The target is peptide deformylase 2 from Geobacillus stearothermophilus.

Target sequence: MITMKDIIKEGHPTLRKVAEPVPLPPSEEDKRILQSLLDYVKMSQDPELAAKYGLRPGIGLAAPQINVSKRMIAVHVTDENGTLYSYALFNPKIVSHSVQQCYLTTGEGCLSVDRDVPGYVLRYARITVTGTTLDGEEVTLRLKGLPAIVFQHEIDHLNGIMFYDRINPADPFQVPDGAIPIGR

Starting minibinder: QNNGDSNVLDREELEEFIEELGLDTTVEEVIRKGRVRAQLPDGREVTISLLSYDEDDDDDLQVNVRLIL

Predicted starting complex, target first:
């Protein structure tokens, strides 16, 4: 079971590595790790369980954030229409994306970053993601809005990319013309 | 000049943000603590951090907000 003590913080070298692909079919240990990522994000969003285990709520979690340099992510998020996206994937990959960009109007935070980072994080507005489930099935997901933002955030962790790397350094609130605001 | 579309909010924008999202905090708590980890009704976390505050002018407040992903 993952708890806050397992989550590594900014400055830890694992957060800046490119994570290794998971061999398929996955080992029992790799399945256990991936399941634990999904368990964390679901439990952390349940107020009773989060309080019981001292968990900070997270919408996604990548294996590098628990010091495991392997290409695994979990996401558990409901979009603005009430549609739930709950996925645990080995080897997730963005296979295509829009030219159009978007940004979360609240900005982004991360369980691994304790400091304040103002600014808009630029994301692709639409993405297509492939990956392998715990059951060994290949999925293809066509995503937009908040789920697309969360998947990009987590996949970036697999490439050693932190959310603030995608904020305009000259003007943190400058966004490209036509970028879609996502949020509240 | 107000950056109402940004993740840096003034007092009025923060009050509206808290009410509209149903966050479990208040502007007064943010001022007192300097940083609040507030929860949405659905369990997600928004962190609110005090950037500036003039105790002689309650309207002179700036905070940073961010949704924890």
């Amino acid at each position: 079971m993952i708890t806050m003590k397992d989550i590594i913080k900014e400055g830890h070298p694992t957060l800046r590595k490119v994570a290794e692909p998971v061999p398929l079919p996955p080992s029992e240990e790799d399945k256990r790790i991936l399941q634990s990522l999904l368990d964390y994000v679901k439990m952390s969003q349940d107020p009773e369980l989060a309080a019981k285990y001292g968990l900070r709520p997270g919408i996604g979690l990548a294996a590098p954030q628990i010091n495991v340099s392997k290409r695994m992510i979990a996401v558990h998020v409901t979009d603005e229409n009430g549609t739930l996206y709950s996925y645990a994937l080995f080897n997730p990959k963005i296979v295509s994306h829009s030219v159009q960009q978007c940004y979360l109007t609240t900005g982004e935070g991360c369980l691994s970053v304790d400091r304040d980072v103002p600014g808009y994080v630029l994301r692709y507005a639409r993405i297509t993601v492939t990956g392998t489930t715990l059951d060994g099935e290949e999925v293809t997901l066509r995503l937009k809005g908040l789920p697309a933002i969360v998947f990009q955030h987590e996949i970036d962790h697999l490439n050693g990319i932190m959310f603030y790397d995608r904020i305009n350094p000259a003007d943190p609130f400058q966004v490209p013309d036509g970028a879609i605001p996502i949020g509240r | 000049q107000n950056n109402g579309d940004s993740n840096v909010l003034d007092r009025e924008e923060l009050e509206e943000f808290i009410e509209e999202l149903g966050l479990d905090t208040t502007v007064e708590e943010v001022i007192r603590k300097g940083r609040v980890r507030a929860q949405l009704p659905d369990g997600r976390e928004v962190t609110i951090s005090l950037l500036s505050y003039d105790e002689d002018d309650d309207d002179d407040l700036q905070v940073n907000v961010r949704l924890i992903l």

Every structure and binding outcome here is a computed prediction, not a measurement.

The first variant makes two changes to the binder, R37Q and L67N. Arg37 lies against the target's similarly charged Arg56. Leu67, on the binder's third strand, nestles against target Ile59 and Leu104 and pairs its backbone with target Gly107 and Gly109. Versus the starting design, this variant is predicted to be a far weaker binder, and it has no reliable bound position. Putting a polar amide in a greasy spot is the likelier cause, though the two changes are not separated. The starting design remains the template, the best design so far, on which each variant is built.

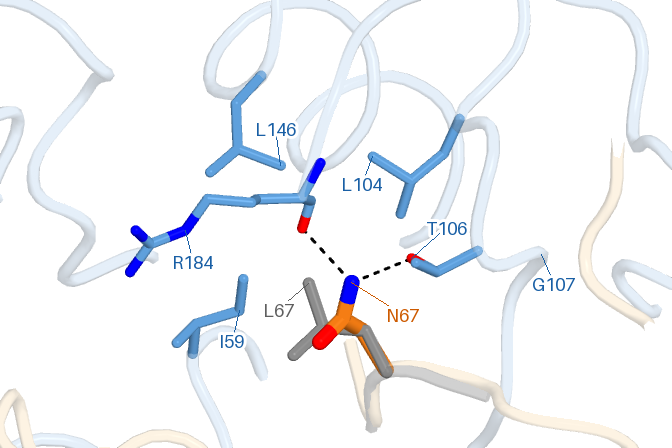
Close-up of L67N near target Ile59, Leu104 and Gly107, with the old side chain gray, the new one orange and target residues blue. Each close-up shows one of several predicted models, with close polar atoms joined by dashes; the text counts only contacts that most of the models share.

S49H changes a serine on the second strand that hydrogen-bonds to target Asp116. Predicted binding with S49H worsens. Histidine keeps that bond and also presses against Asp116, but the binder's Arg35 loses its hydrogen bond to the backbone of target Asp114. The ring may crowd a site that suits a smaller residue, and Ser49 stays.

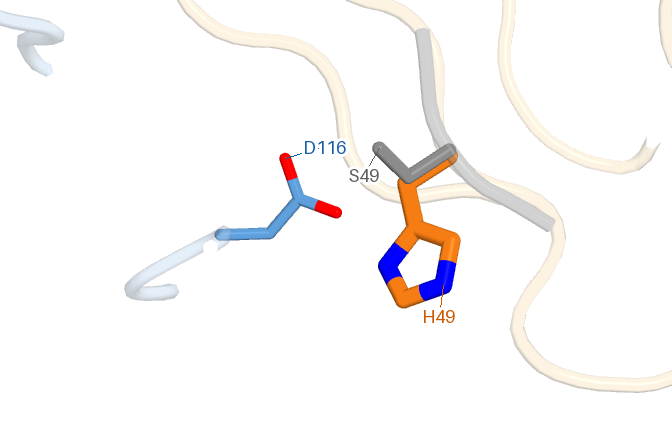
S49H beside target Asp116.

D42Y replaces a loop aspartate that only grazes target Gln45. Modelled affinity is improved over the template. The tyrosine rests on target Thr78, and the binder's Arg44 gains a hydrogen bond to that threonine's backbone. A broad ring probably gives this loop a foothold the short acid could not. Tyr42 joins the template.

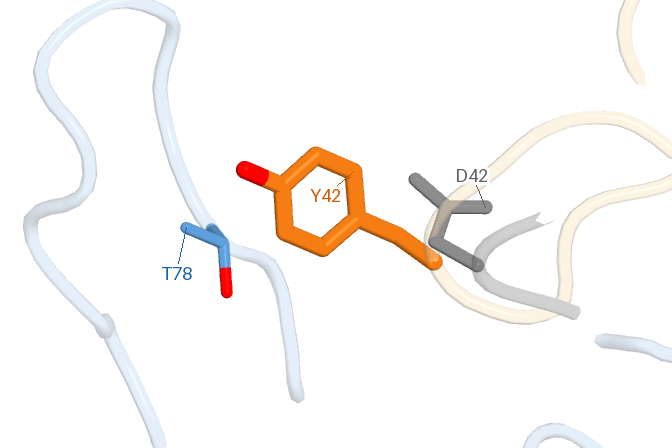
D42Y beside target Thr78.

Next door, G43T adds a side chain to a glycine in faint contact with target Ser44, Gln45 and Pro57. The variant's predicted affinity decreases. Threonine hydrogen-bonds to the backbone of target Gln45 and leans on Gln45 and Pro47, but the binder's Tyr42 comes away from target Thr78. Glycine may allow a backbone shape that seats its neighbor, so the new contacts could come at a price. Gly43 is kept.

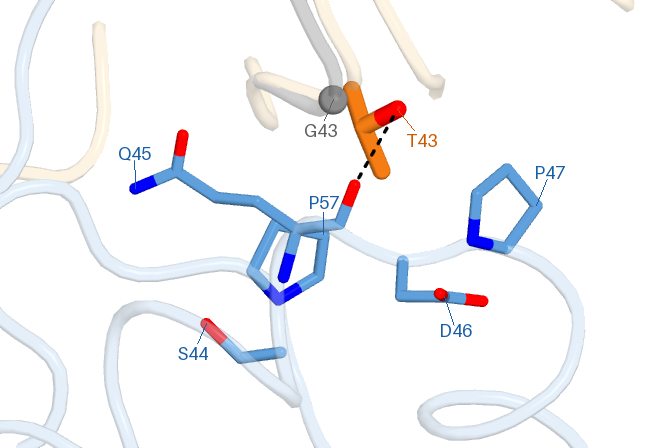
G43T with target Ser44, Gln45, Pro47 and Pro57.

I68S changes a third-strand isoleucine that touches target Gly109 and Leu111. Weighed against the template, its computed binding is equivalent. Serine finds a hydrogen bond to the backbone of target Pro57. Elsewhere, binder Asp5 gains a salt bridge with target Arg184, while binder Leu67 loses its backbone bond to target Gly107. Gains and losses appear to cancel, and a tie leaves the template unchanged.

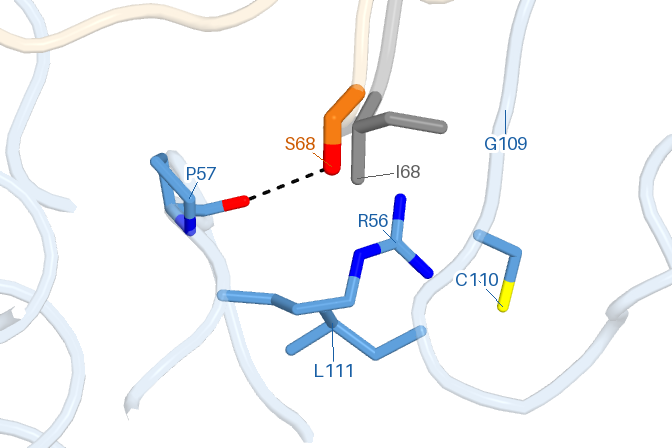
I68S with target Pro57, Gly109 and Leu111.

L67Y alters the leucine that sits against target Ile59 and Leu104. Versus the template, this variant is expected to bind far more weakly. No dependable complex emerges, so there are no new contacts to read. Tyrosine may be too bulky here, and asparagine earlier too polar, which would point to a site that favors a medium-sized aliphatic side chain. Leu67 stays.

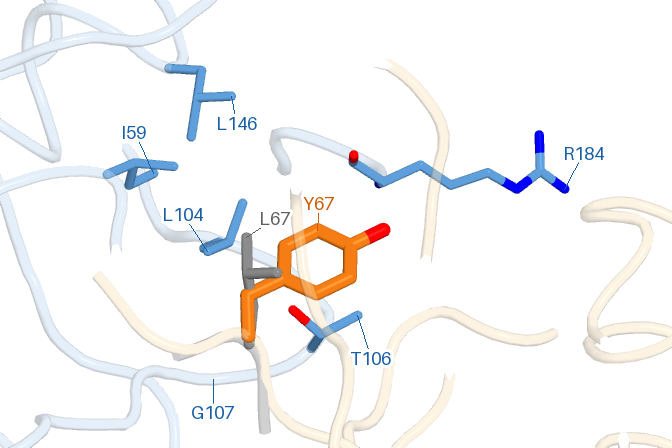
L67Y with target Ile59, Leu104 and Leu146.

E45Y removes a second-strand glutamate that forms a salt bridge with target Arg56 and touches target Pro57. Predicted binding with E45Y holds. Tyrosine still lies on Pro57, though the salt bridge is gone and several other contacts shift. That charge pair seems dispensable, perhaps because new packing elsewhere makes up for it. The template keeps Glu45.

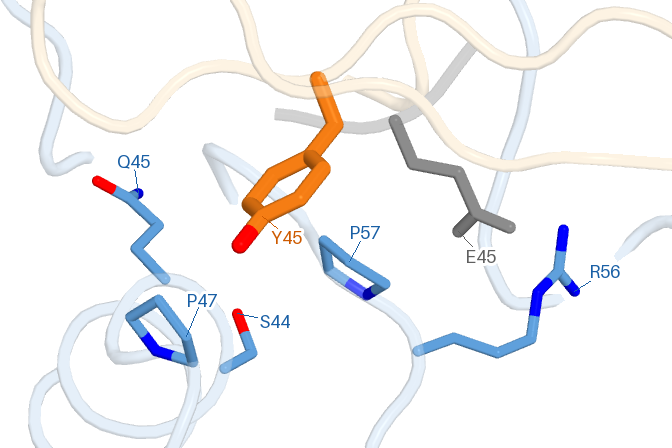
E45Y with target Arg56 and Pro57.

R44Y changes the neighboring arginine, which touches target Ile59 and hydrogen-bonds to the backbone of target Thr78. Computed affinity is improved over the template. Tyrosine preserves both interactions and adds packing against target Gln45. Its rigid ring probably fills the space better than a flexible arginine while still offering a hydrogen bond. Tyr44 is carried forward.

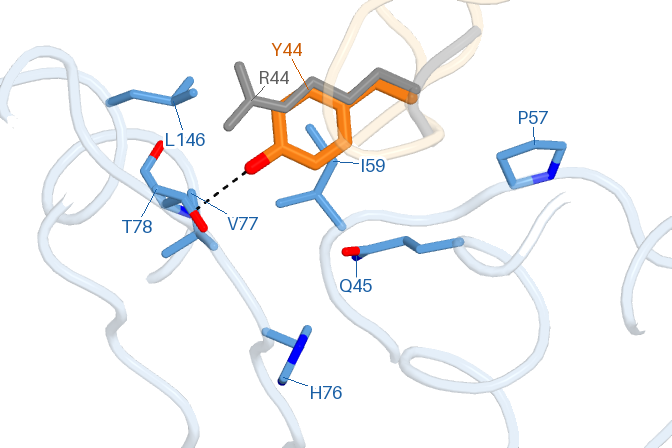
R44Y with target Gln45, Ile59 and Thr78.

L69H changes the binder's last residue. This leucine sits against target Glu108 and His153, and its backbone bonds to those of target Ile59, Gly60 and Gly109. The variant's predicted affinity decreases sharply, and the binder can no longer be placed with confidence. A flat, more polar imidazole may fit poorly where leucine helps hold the chain end in register. The template retains Leu69.

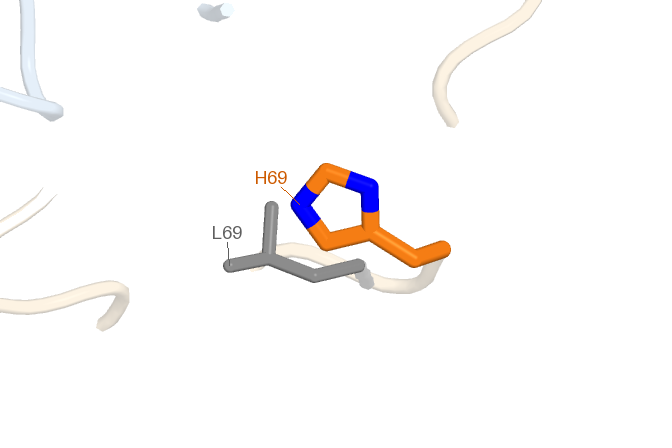
Close-up of L69H, with the template laid onto the variant's pose.

V65I adds one carbon to a third-strand valine that just brushes target Thr106. Set against the template, its modelled binding is equivalent. Isoleucine makes fuller contact with Thr106, and binder Arg66 gains a backbone bond to the same residue, but binder Asn64 loses touch with target Pro118. The extra bulk seems to redistribute contacts without a net gain, so Val65 stays.

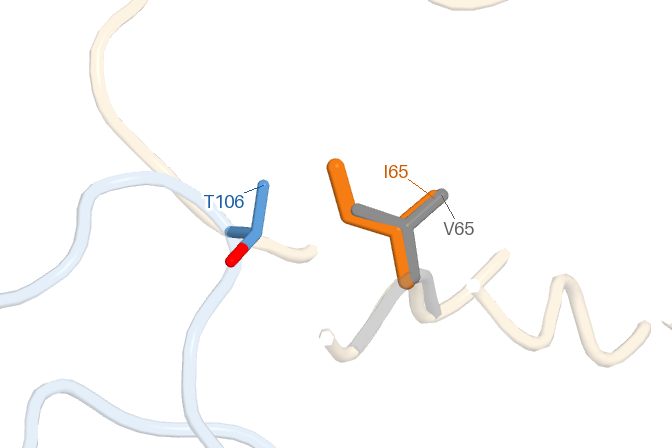
V65I beside target Thr106.

N64F replaces an asparagine on the same strand that rests on target Pro118. Versus the template, this variant is predicted to be about as good a binder. Phenylalanine spreads across target Asp116, Val117 and Pro118. However, binder Asn7 loses its hydrogen bond to target Gly119, and binder Val8 leaves target Phe173, which may offset the wider coverage. The change is not adopted.

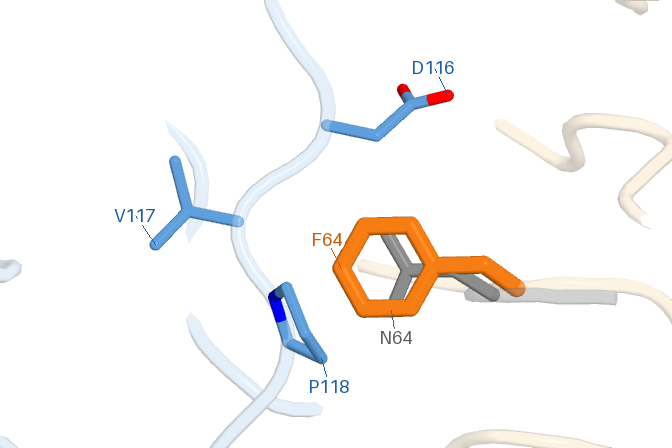
N64F with target Asp116, Val117 and Pro118.

Y44N shortens the binder residue that lies against target Gln45 and Ile59 and bonds to the backbone of target Thr78. Predicted binding with Y44N worsens greatly. Asparagine keeps only the Ile59 contact, and binder Tyr42 also loses its hold on Thr78. The amide can form hydrogen bonds, but it is probably too short to span this site. Tyr44 remains.

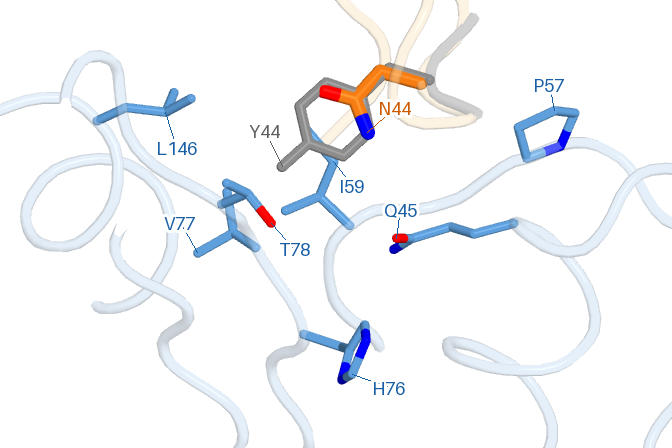
Y44N with target Gln45, Ile59 and Thr78.

L51M and R66W come together. Binder Leu51 only skims target Asp116 and Pro118, while binder Arg66 touches target Gly109 and forms a salt bridge with Asp116. Modelled affinity is diminished versus the template. Methionine makes no lasting contact. Tryptophan covers target Gly107, Glu108, Gly109 and Asp116 and gains a backbone bond to target Thr106, but it cannot pair charges. Losing the salt bridge may outweigh the added surface, although either change could be responsible. Neither is kept.

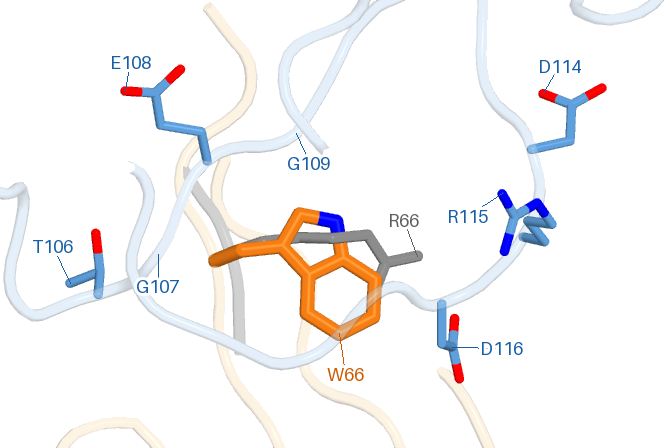
R66W with target Thr106, Gly107, Glu108, Gly109 and Asp116.

Another variant pairs P41K with N64L. Binder Pro41 has no consistent contact with the target, and binder Asn64 rests on target Pro118. Compared with the template, the pair's computed binding is better. Lysine makes no stable contact either, while leucine covers target Asp116, Val117 and Pro118. That packing may help, but phenylalanine reached the same residues without a gain, so the contacts alone do not explain the result. Leucine might fit more comfortably, or replacing proline might relax the first strand. Both changes enter the template.

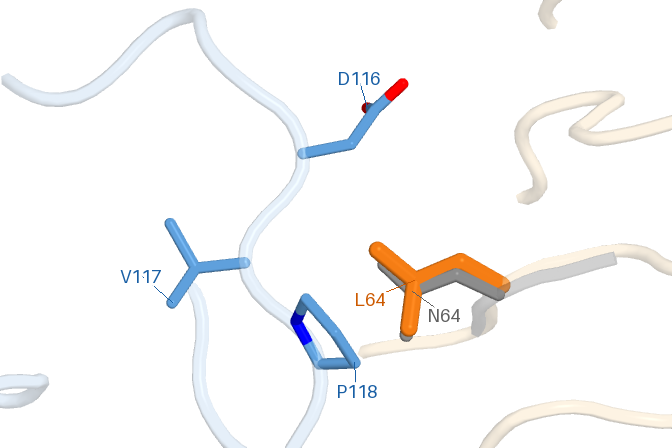
N64L with target Asp116, Val117 and Pro118.

R35H changes a first-strand arginine that forms a salt bridge with target Asp116 and bonds to the backbone of target Asp114. Versus the template, this variant is expected to bind about equally well. Histidine has no persistent partner on the target, but binder Arg66 picks up a hydrogen bond to the backbone of target Arg115. Other binder residues may hold this target loop well enough. Arg35 stays.

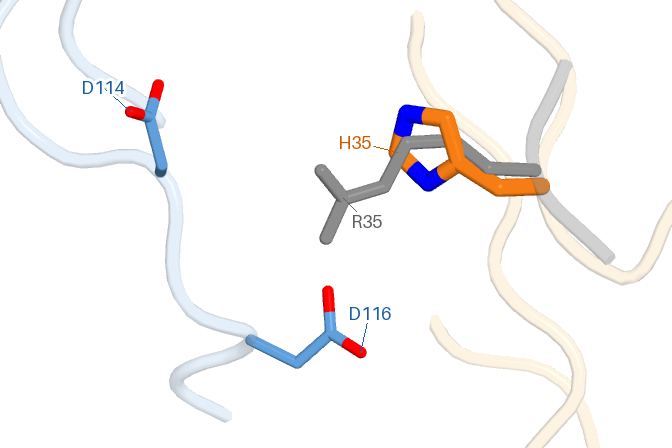
R35H with target Asp114 and Asp116.

R37K swaps one positive side chain for another where the binder lies against target Arg56. Predicted binding with R37K holds. Lysine gives up the direct packing, and binder Thr47 gains a hydrogen bond to Arg56. The like charges are still close, so any repulsion probably persists. The template keeps Arg37.

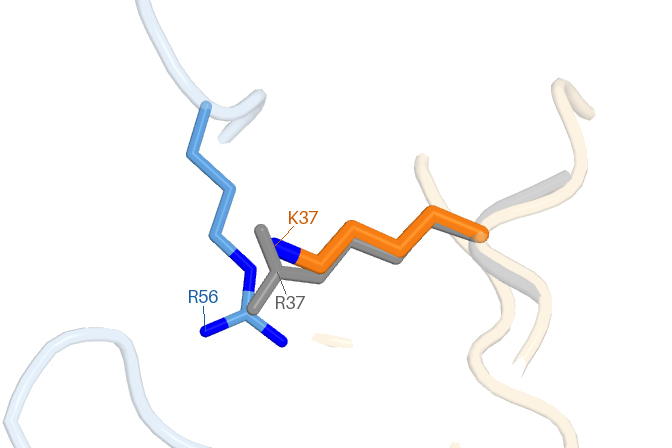
R37K beside target Arg56.

Y44L puts an aliphatic residue in place of the tyrosine that spans target Gln45, Ile59 and Thr78. Computed affinity is greatly diminished versus the template. Leucine touches target Ile59, Leu146 and Arg184, but lacks the Gln45 contact and the Thr78 hydrogen bond. Arginine and tyrosine both make that bond, while asparagine and leucine do not, suggesting that this position needs reach together with a hydrogen-bonding group. Tyr44 is retained.

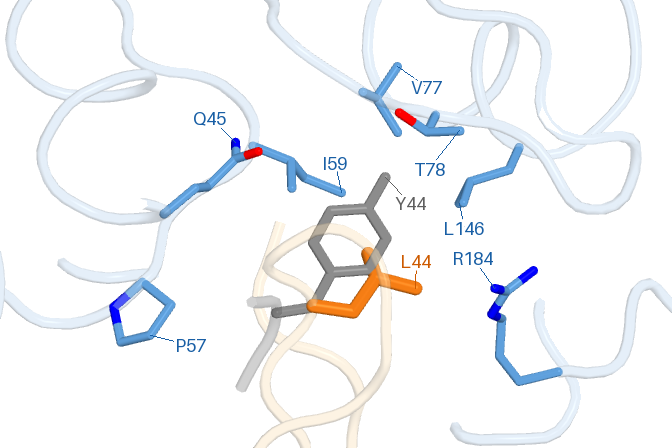
Y44L with target Ile59, Thr78, Leu146 and Arg184.

V8M lengthens a valine in the binder's N-terminal loop that touches target Phe173. The variant's predicted affinity is maintained. Methionine reaches target Pro118 as well, and binder Asn2 and Asp5 gain hydrogen bonds to the target. Contacts from a potentially flexible tail may barely repay the cost of holding it still. Val8 stays.

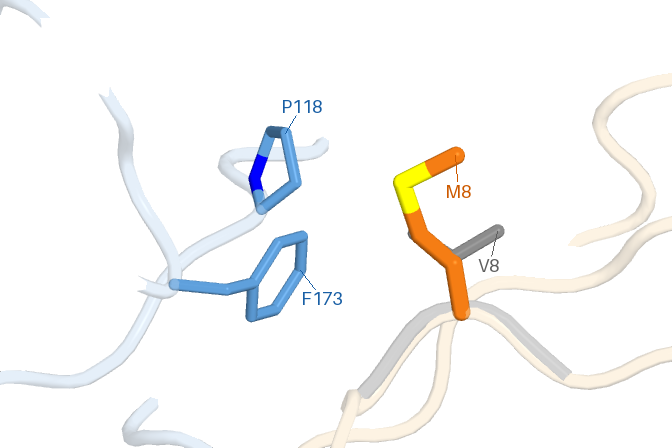
V8M with target Pro118 and Phe173.

The best design overall carries P41K, D42Y, R44Y and N64L. It is predicted to bind far better than the starting design, and its interface is modelled with confidence.

Final sequence: QNNGDSNVLDREELEEFIEELGLDTTVEEVIRKGRVRAQLKYGYEVTISLLSYDEDDDDDLQVLVRLIL

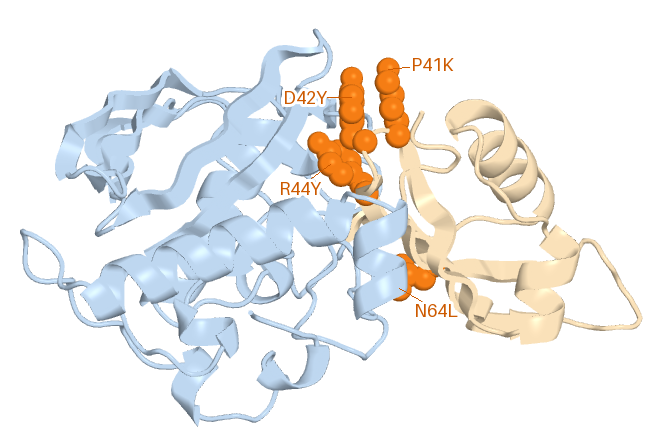
The whole final complex, with the target pale blue, the binder pale orange and the side chains that differ from the start as orange spheres.

For this target, the predictions favor a binder whose C-terminal end pairs backbone to backbone with target Ile59, Gly60, Gly107 and Gly109, with leucines at binder positions 67 and 69. Tyrosine at 67 and histidine at 69 are changes to avoid, as probably is asparagine at 67. Position 68, between them, accepts serine.

They also favor a second anchor around target Thr78. That means tyrosine at binder position 42, glycine rather than threonine at 43, and a long side chain at 44 that can both pack and hydrogen-bond. Tyrosine does best there, while asparagine and leucine carry a large predicted cost.

Along the target loop from Asp116 to Pro118, the favored binder has a small serine at 49, probably a positive charge at 66, and leucine at 64, whose benefit is seen only alongside Lys41. Binder positions 8, 35, 37, 45 and 65 tolerate the single changes tried without improving. Extra contacts alone are a poor guide to predicted affinity, so the safer course is to protect the two anchors and add bulk only where it leaves neighboring interactions intact.